An asparagine on a strand near the start of the chain is the landmark of this site, with several side chains from a nanobody's CDR3 gathered around it. It belongs to our target, a bacterial CENP-V/GFA domain-containing protein.

Here is the target: MKINGSCHCGKITYSAKIDRDAVYLCHCTECQSISGSPFRWAVPVAEDNFNLLTGHPKTYIKKVSEDGIESHQLFCPDCASPLYATNSSPGPKTFNLRLGTAVQRNQLKPKIQYWHRSVQKWVDDIDKVESVESK

And the starting nanobody, our binder: QVQLQESGGGLVQAGGSLRLSCAASGRDGKISVMGWYRQAPGKERELVATIARVGATNYADSVRGRFTIARDNAKNTVYLQMNSLNPEDTAVYYCNALDLNFREDTADEYWGQGTQVTVSS

Predicted starting complex, target first:
């Protein structure tokens, strides 16, 4: 599936070829913290299937593992939109693309949840939260 | 429906300059990304330069510092100034327009018919 996306301010734009069956949520506490939300909504994309079209994401280096592998978080420095995550491991890269930036995001239902043991418990009952149609 | 009209290609000697233009018609105003791609004989089409509506750009490494992309949003027109041309820049240059619509969940891509750029030594 081909998708396109941008950061909120429109400076960083991309295209990608994704497997929509690989769309996931991650509920780990690190994902919650870095996303500023209950979970990370993402899809893994091979580097060769990702094309940066405009702009220059900034890198936040989140953590050095015991193996010296860095976690790289790519975001727009002007509007803070997270775009993708990758790492410093040798060999072909996988980009964990943040699907809130995708135009086609309404078609990108999660197929799997990781780290469900750390889920915000109210997420399981989100349909019971009072809804307001606008505002 | 967007139509792309390219102009400015041709034959030029090495070290020379050309300016490509591409005007988009058939839609008011909101093309998210415009740009130029090129295809040399026997090679895949490659990105040359792109520009977002808000002015952010990207360039292929092979053209950085020699080519400049600009756009006029009021005219929906993109320009590629090509300086210090060399024979390796010989290709068909294609205008590209990408319309991202987050309200309608659509991404529409448009291509020009291409314009030949030939750089003689």

Numbering runs sequentially along each chain, without an antibody scheme. Every structure and outcome here is a model's prediction, not a laboratory measurement.

## Mutant 1: N58K/D99N

We begin with two swaps. Binder N58, in CDR2, hydrogen-bonds to the backbone of target L52, while D99, in CDR3, has no lasting contact.

The modeled complex suggests that N58K/D99N tightens binding, so both swaps carry forward. K58 trades the hydrogen bond for packing against target L52 and L53, while N99 stays unengaged. Lysine's long hydrocarbon stem may suit those leucines, but we cannot separate the swaps.

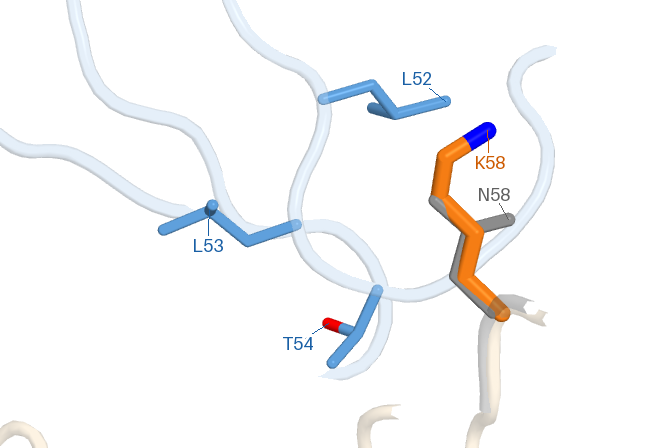
N58K beside target L52, L53 and T54, with the old side chain gray, the new one orange and target residues blue. Each close-up shows one of several predicted models, with close polar atoms joined by dashes; the description keeps to bonds found in a majority of the models.

## Mutant 2: A107V

Binder A107, in CDR3, rests against that asparagine, target N4.

The A107V variant's predicted grip is far looser than before. No reliable pose emerges; perhaps branched valine needs more room than N4 leaves.

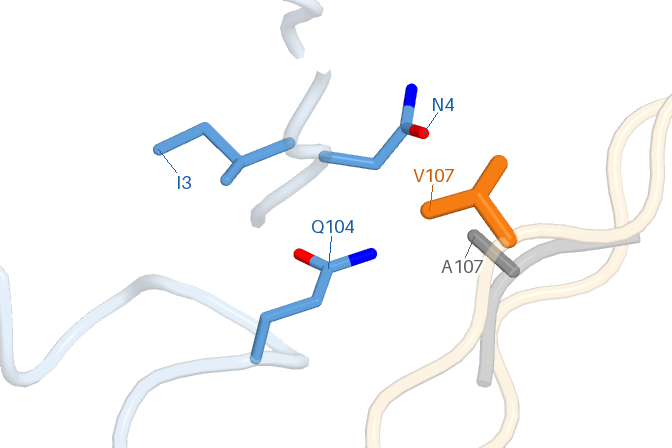
A107V overlaid on the earlier pose, near target I3, N4 and Q104.

## Mutant 3: V33A/A56L

Binder V33, in CDR1, lies against target T13 and T54; A56, in CDR2, meets target K11.

V33A/A56L probably impairs binding severely, in the model's view. The binder cannot be placed convincingly. Lost packing at 33, crowding at 56, or both could be responsible.

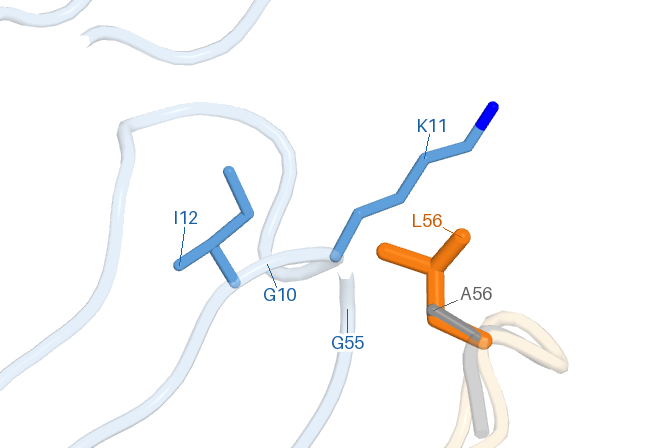
A56L overlaid on the earlier pose, near target G10, K11 and G55.

## Mutant 4: T50H/T106F

Binder T50, in CDR2, hydrogen-bonds to the backbone of target L53. Binder T106, in CDR3, only grazes target V103.

Under T50H/T106F, interaction is predicted to be strongly disfavored. The pose becomes uncertain. Histidine may spoil the hydrogen bond, or either ring may be too bulky.

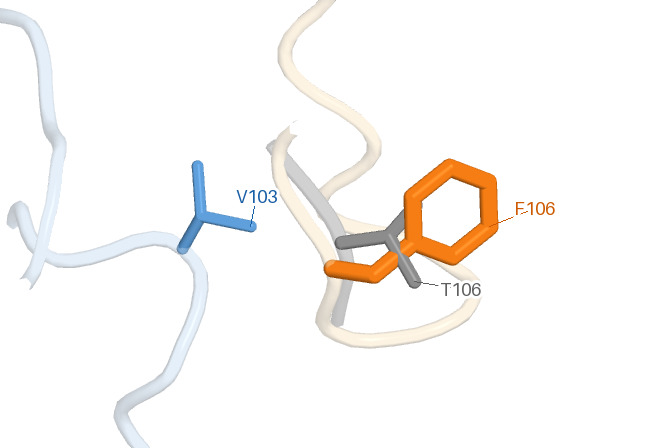
T106F beside target V103.

## Mutant 5: L100V

Binder L100, in CDR3, spans target N4 and V103.

Per the model, L100V probably lowers affinity sharply. No dependable complex forms. Valine is also hydrophobic, so leucine's reach and shape seem to be what matters.

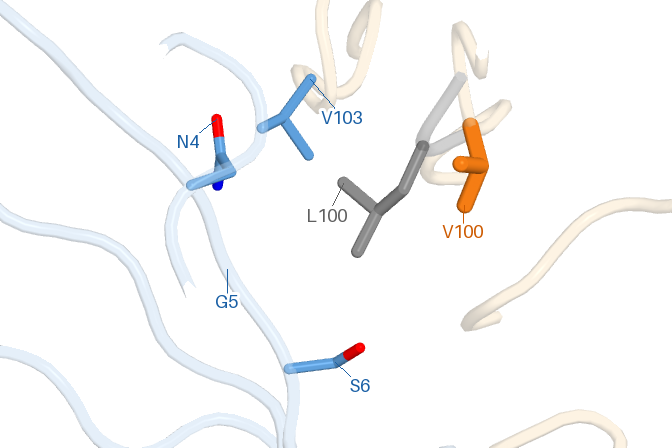
L100V overlaid on the earlier pose, near target N4, G5 and V103.

## Mutant 6: L98Y

Binder L98 is another CDR3 neighbor of target N4.

Our model estimates that L98Y diminishes binding. Tyrosine keeps N4 and adds target L53, while binder A107 picks up target V103. These added contacts leave the decline unexplained.

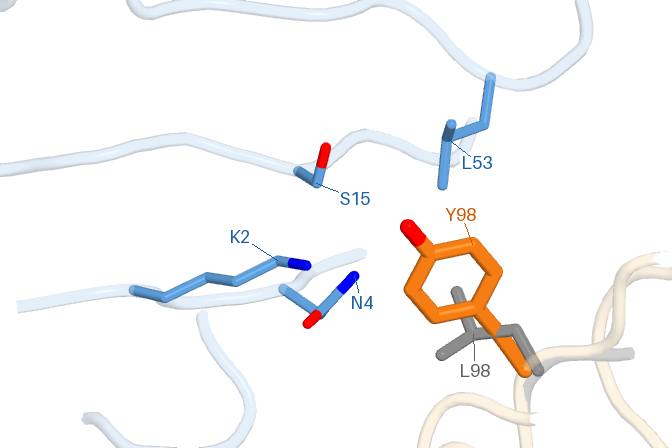
L98Y among target K2, N4, S15 and L53.

## Mutant 7: A52E

Binder A52, in CDR2, sits against target T54.

The modeled complex suggests that A52E loosens binding drastically. There is no trustworthy pose. Although target K11 is nearby, a long, charged side chain is probably hard to accommodate here.

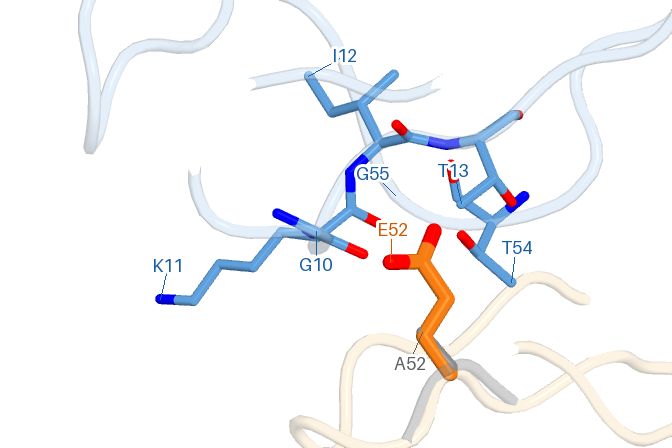
A52E overlaid on the earlier pose, near target K11, T13 and T54.

## Mutant 8: L98I/A107M

Binder L98 and A107 both lean on target N4.

The L98I/A107M variant's grip is expected to be much looser. The model settles on no clear pose. Crowding at 107 would fit the valine result, though isoleucine's different branching could also contribute.

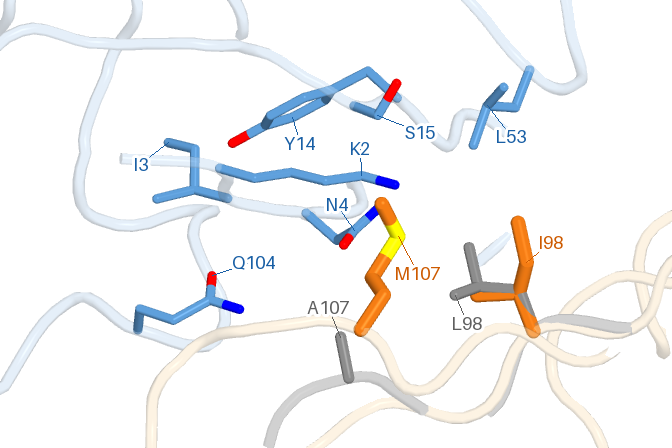
L98I/A107M overlaid on the earlier pose, near target K2, N4 and L53.

## Mutant 9: A56V

Now binder A56, which contacts target K11, changes alone.

A56V probably impairs binding, as computed. Valine still meets K11, but binder V54 loses target G10. Extra bulk may nudge CDR2 away from this target loop.

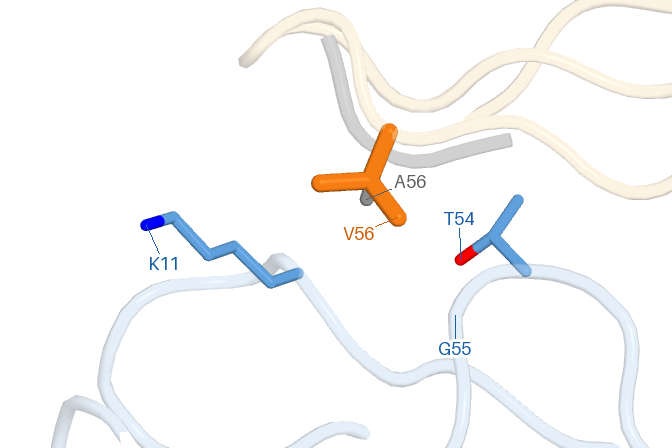
A56V beside target K11, T54 and G55.

## Mutant 10: A56G

The same alanine against target K11 now loses its methyl group.

Under A56G, interaction is predicted to be favored over the best design so far, and we keep the swap. Glycine merely brushes target K11, T54 and G55, but binder A52 reaches K11. Binder K58 replaces its packing on target L52 with a hydrogen bond to that residue's backbone.

There are losses too: binder L98 eases off target N4, and binder E109 gives up its salt bridge to target K2. Glycine plausibly lets CDR2 settle more comfortably, consistent with the setbacks for valine and the leucine-containing pair.

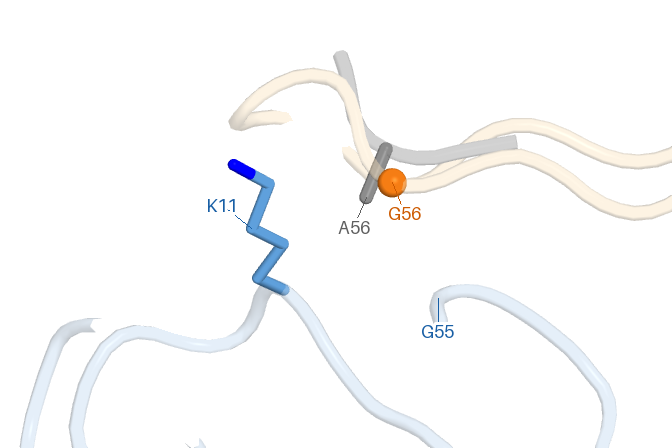
A56G beside target K11 and G55.

## Mutant 11: T50V/T57Q

Binder T50 hydrogen-bonds to target L53's backbone, and binder T57, also in CDR2, pairs backbone to backbone with target G55.

Per the model, T50V/T57Q probably lowers affinity. Q57 preserves its backbone bond. V50 packs against target L53 and T54, and binder V33 gains L53, but the hydrogen bond at 50 is gone. The missing hydroxyl is a likely cause, though neither swap is tested alone.

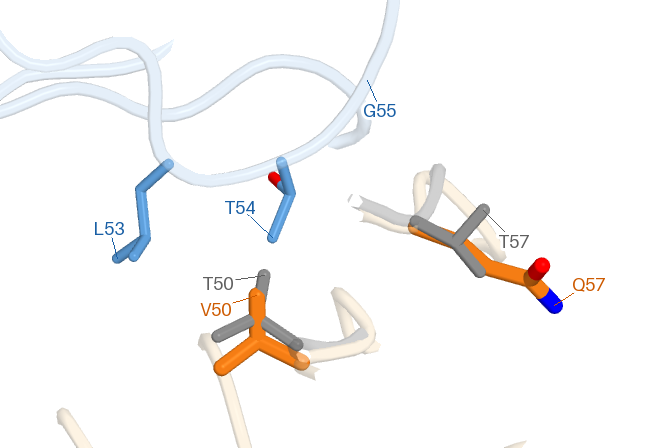
T50V/T57Q beside target L53, T54 and G55.

## Mutant 12: I51N/T57I

In CDR2, binder I51 scarcely meets target T54, while T57 holds the backbone bond to target G55.

Our model estimates that I51N/T57I greatly diminishes binding. The binder's placement becomes unreliable, and the old contacts don't explain why. Position 51 usually faces into a nanobody's core, so asparagine might unsettle CDR2.

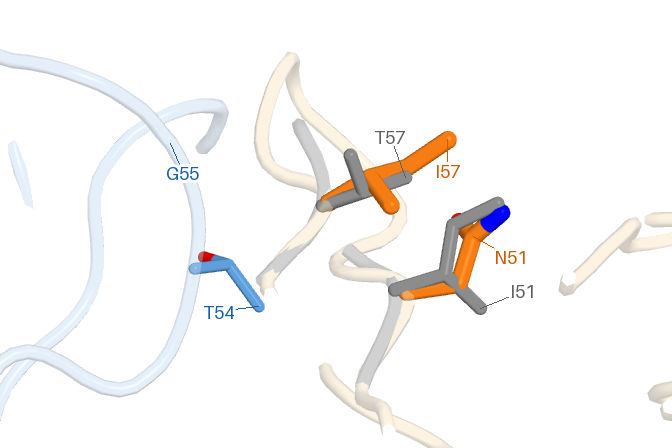
I51N/T57I overlaid on the earlier pose, near target T54 and G55.

## Mutant 13: V54P/G56R

Binder V54, in CDR2, covers target G10 and K11; G56 skims target K11, T54 and G55.

The modeled complex suggests that V54P/G56R loosens binding dramatically. No credible pose remains. Proline could distort the loop, while arginine brings bulk and positive charge near K11.

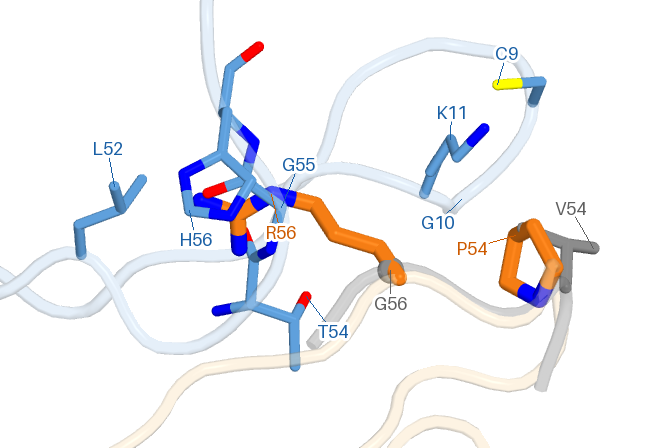
V54P/G56R overlaid on the earlier pose, near target G10, K11 and G55.

## Mutant 14: D105G

Binder D105, in CDR3, touches and hydrogen-bonds to target N106.

The D105G variant's predicted grip is tighter than before, making it the best design so far. Glycine gives up N106 and only brushes target V103, Q104 and Q107. The contacts don't explain the gain; flexibility or removal of the charge may help.

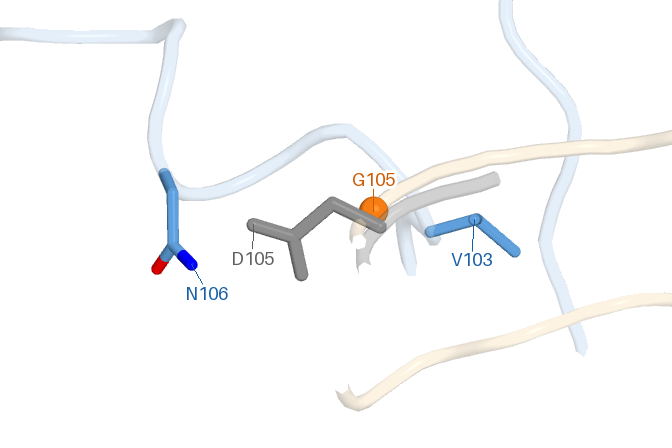
D105G beside target V103 and N106.

## Mutant 15: L98W/L100G

Binder L98 now only grazes target N4 and L53, while L100 lies against target N4 and V103.

L98W/L100G probably impairs binding badly, the prediction says. We get no reliable pose. Both swaps echo earlier setbacks: an aromatic ring at 98 and a shortened side chain at 100.

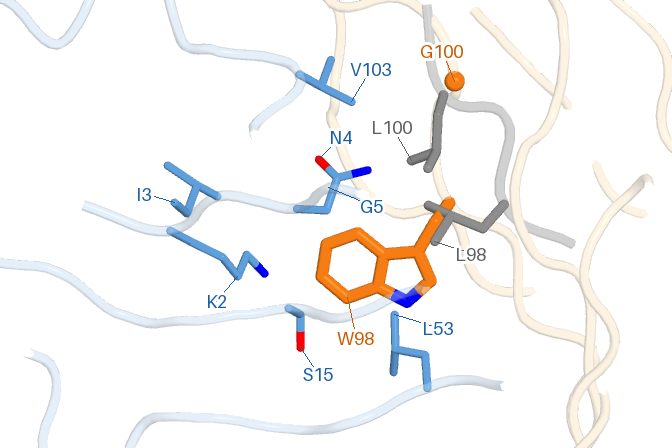
L98W/L100G overlaid on the earlier pose, near target N4, L53 and V103.

## What this target wants

The best design overall is A56G/N58K/D99N/D105G, predicted to bind far better than the start, with a confidently modeled interface.

Its sequence is: QVQLQESGGGLVQAGGSLRLSCAASGRDGKISVMGWYRQAPGKERELVATIARVGGTKYADSVRGRFTIARDNAKNTVYLQMNSLNPEDTAVYYCNALNLNFREGTADEYWGQGTQVTVSS

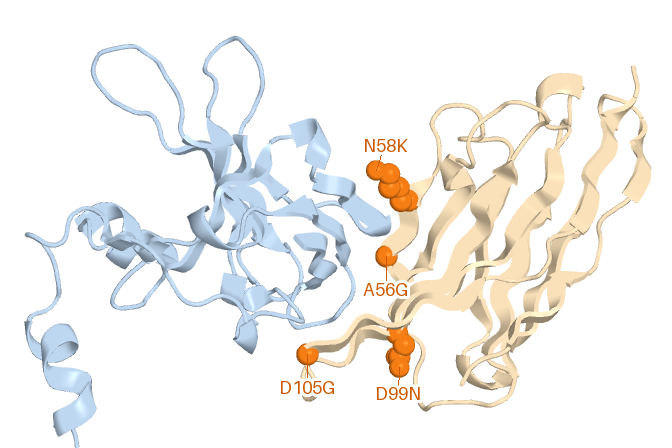
The final complex, with the target pale blue, the binder pale orange and changed side chains as orange spheres.

The predictions favor a CDR2 that fits closely against target L52 through G55. Binder T50, T57 and K58 hydrogen-bond to the target's backbone there, with a hydroxyl apparently useful at 50, small alanine at 52 and glycine at 56. K58 arrived with N99, so their credit stays shared. Binder V33 and V54 supply compact hydrophobic packing, on target T13 and T54 and on target G10 and K11, respectively.

In CDR3, the predictions favor leucine at 100 across target N4 and V103, alanine at 107 against N4, leucine over tyrosine at 98, and glycine over aspartate at 105. Binder F102, never varied, covers target T101 through V103.

They argue against enlarging 56 or 107, putting glutamate at 52, or shortening 100. On this modeled surface, fit seems to matter more than adding contacts.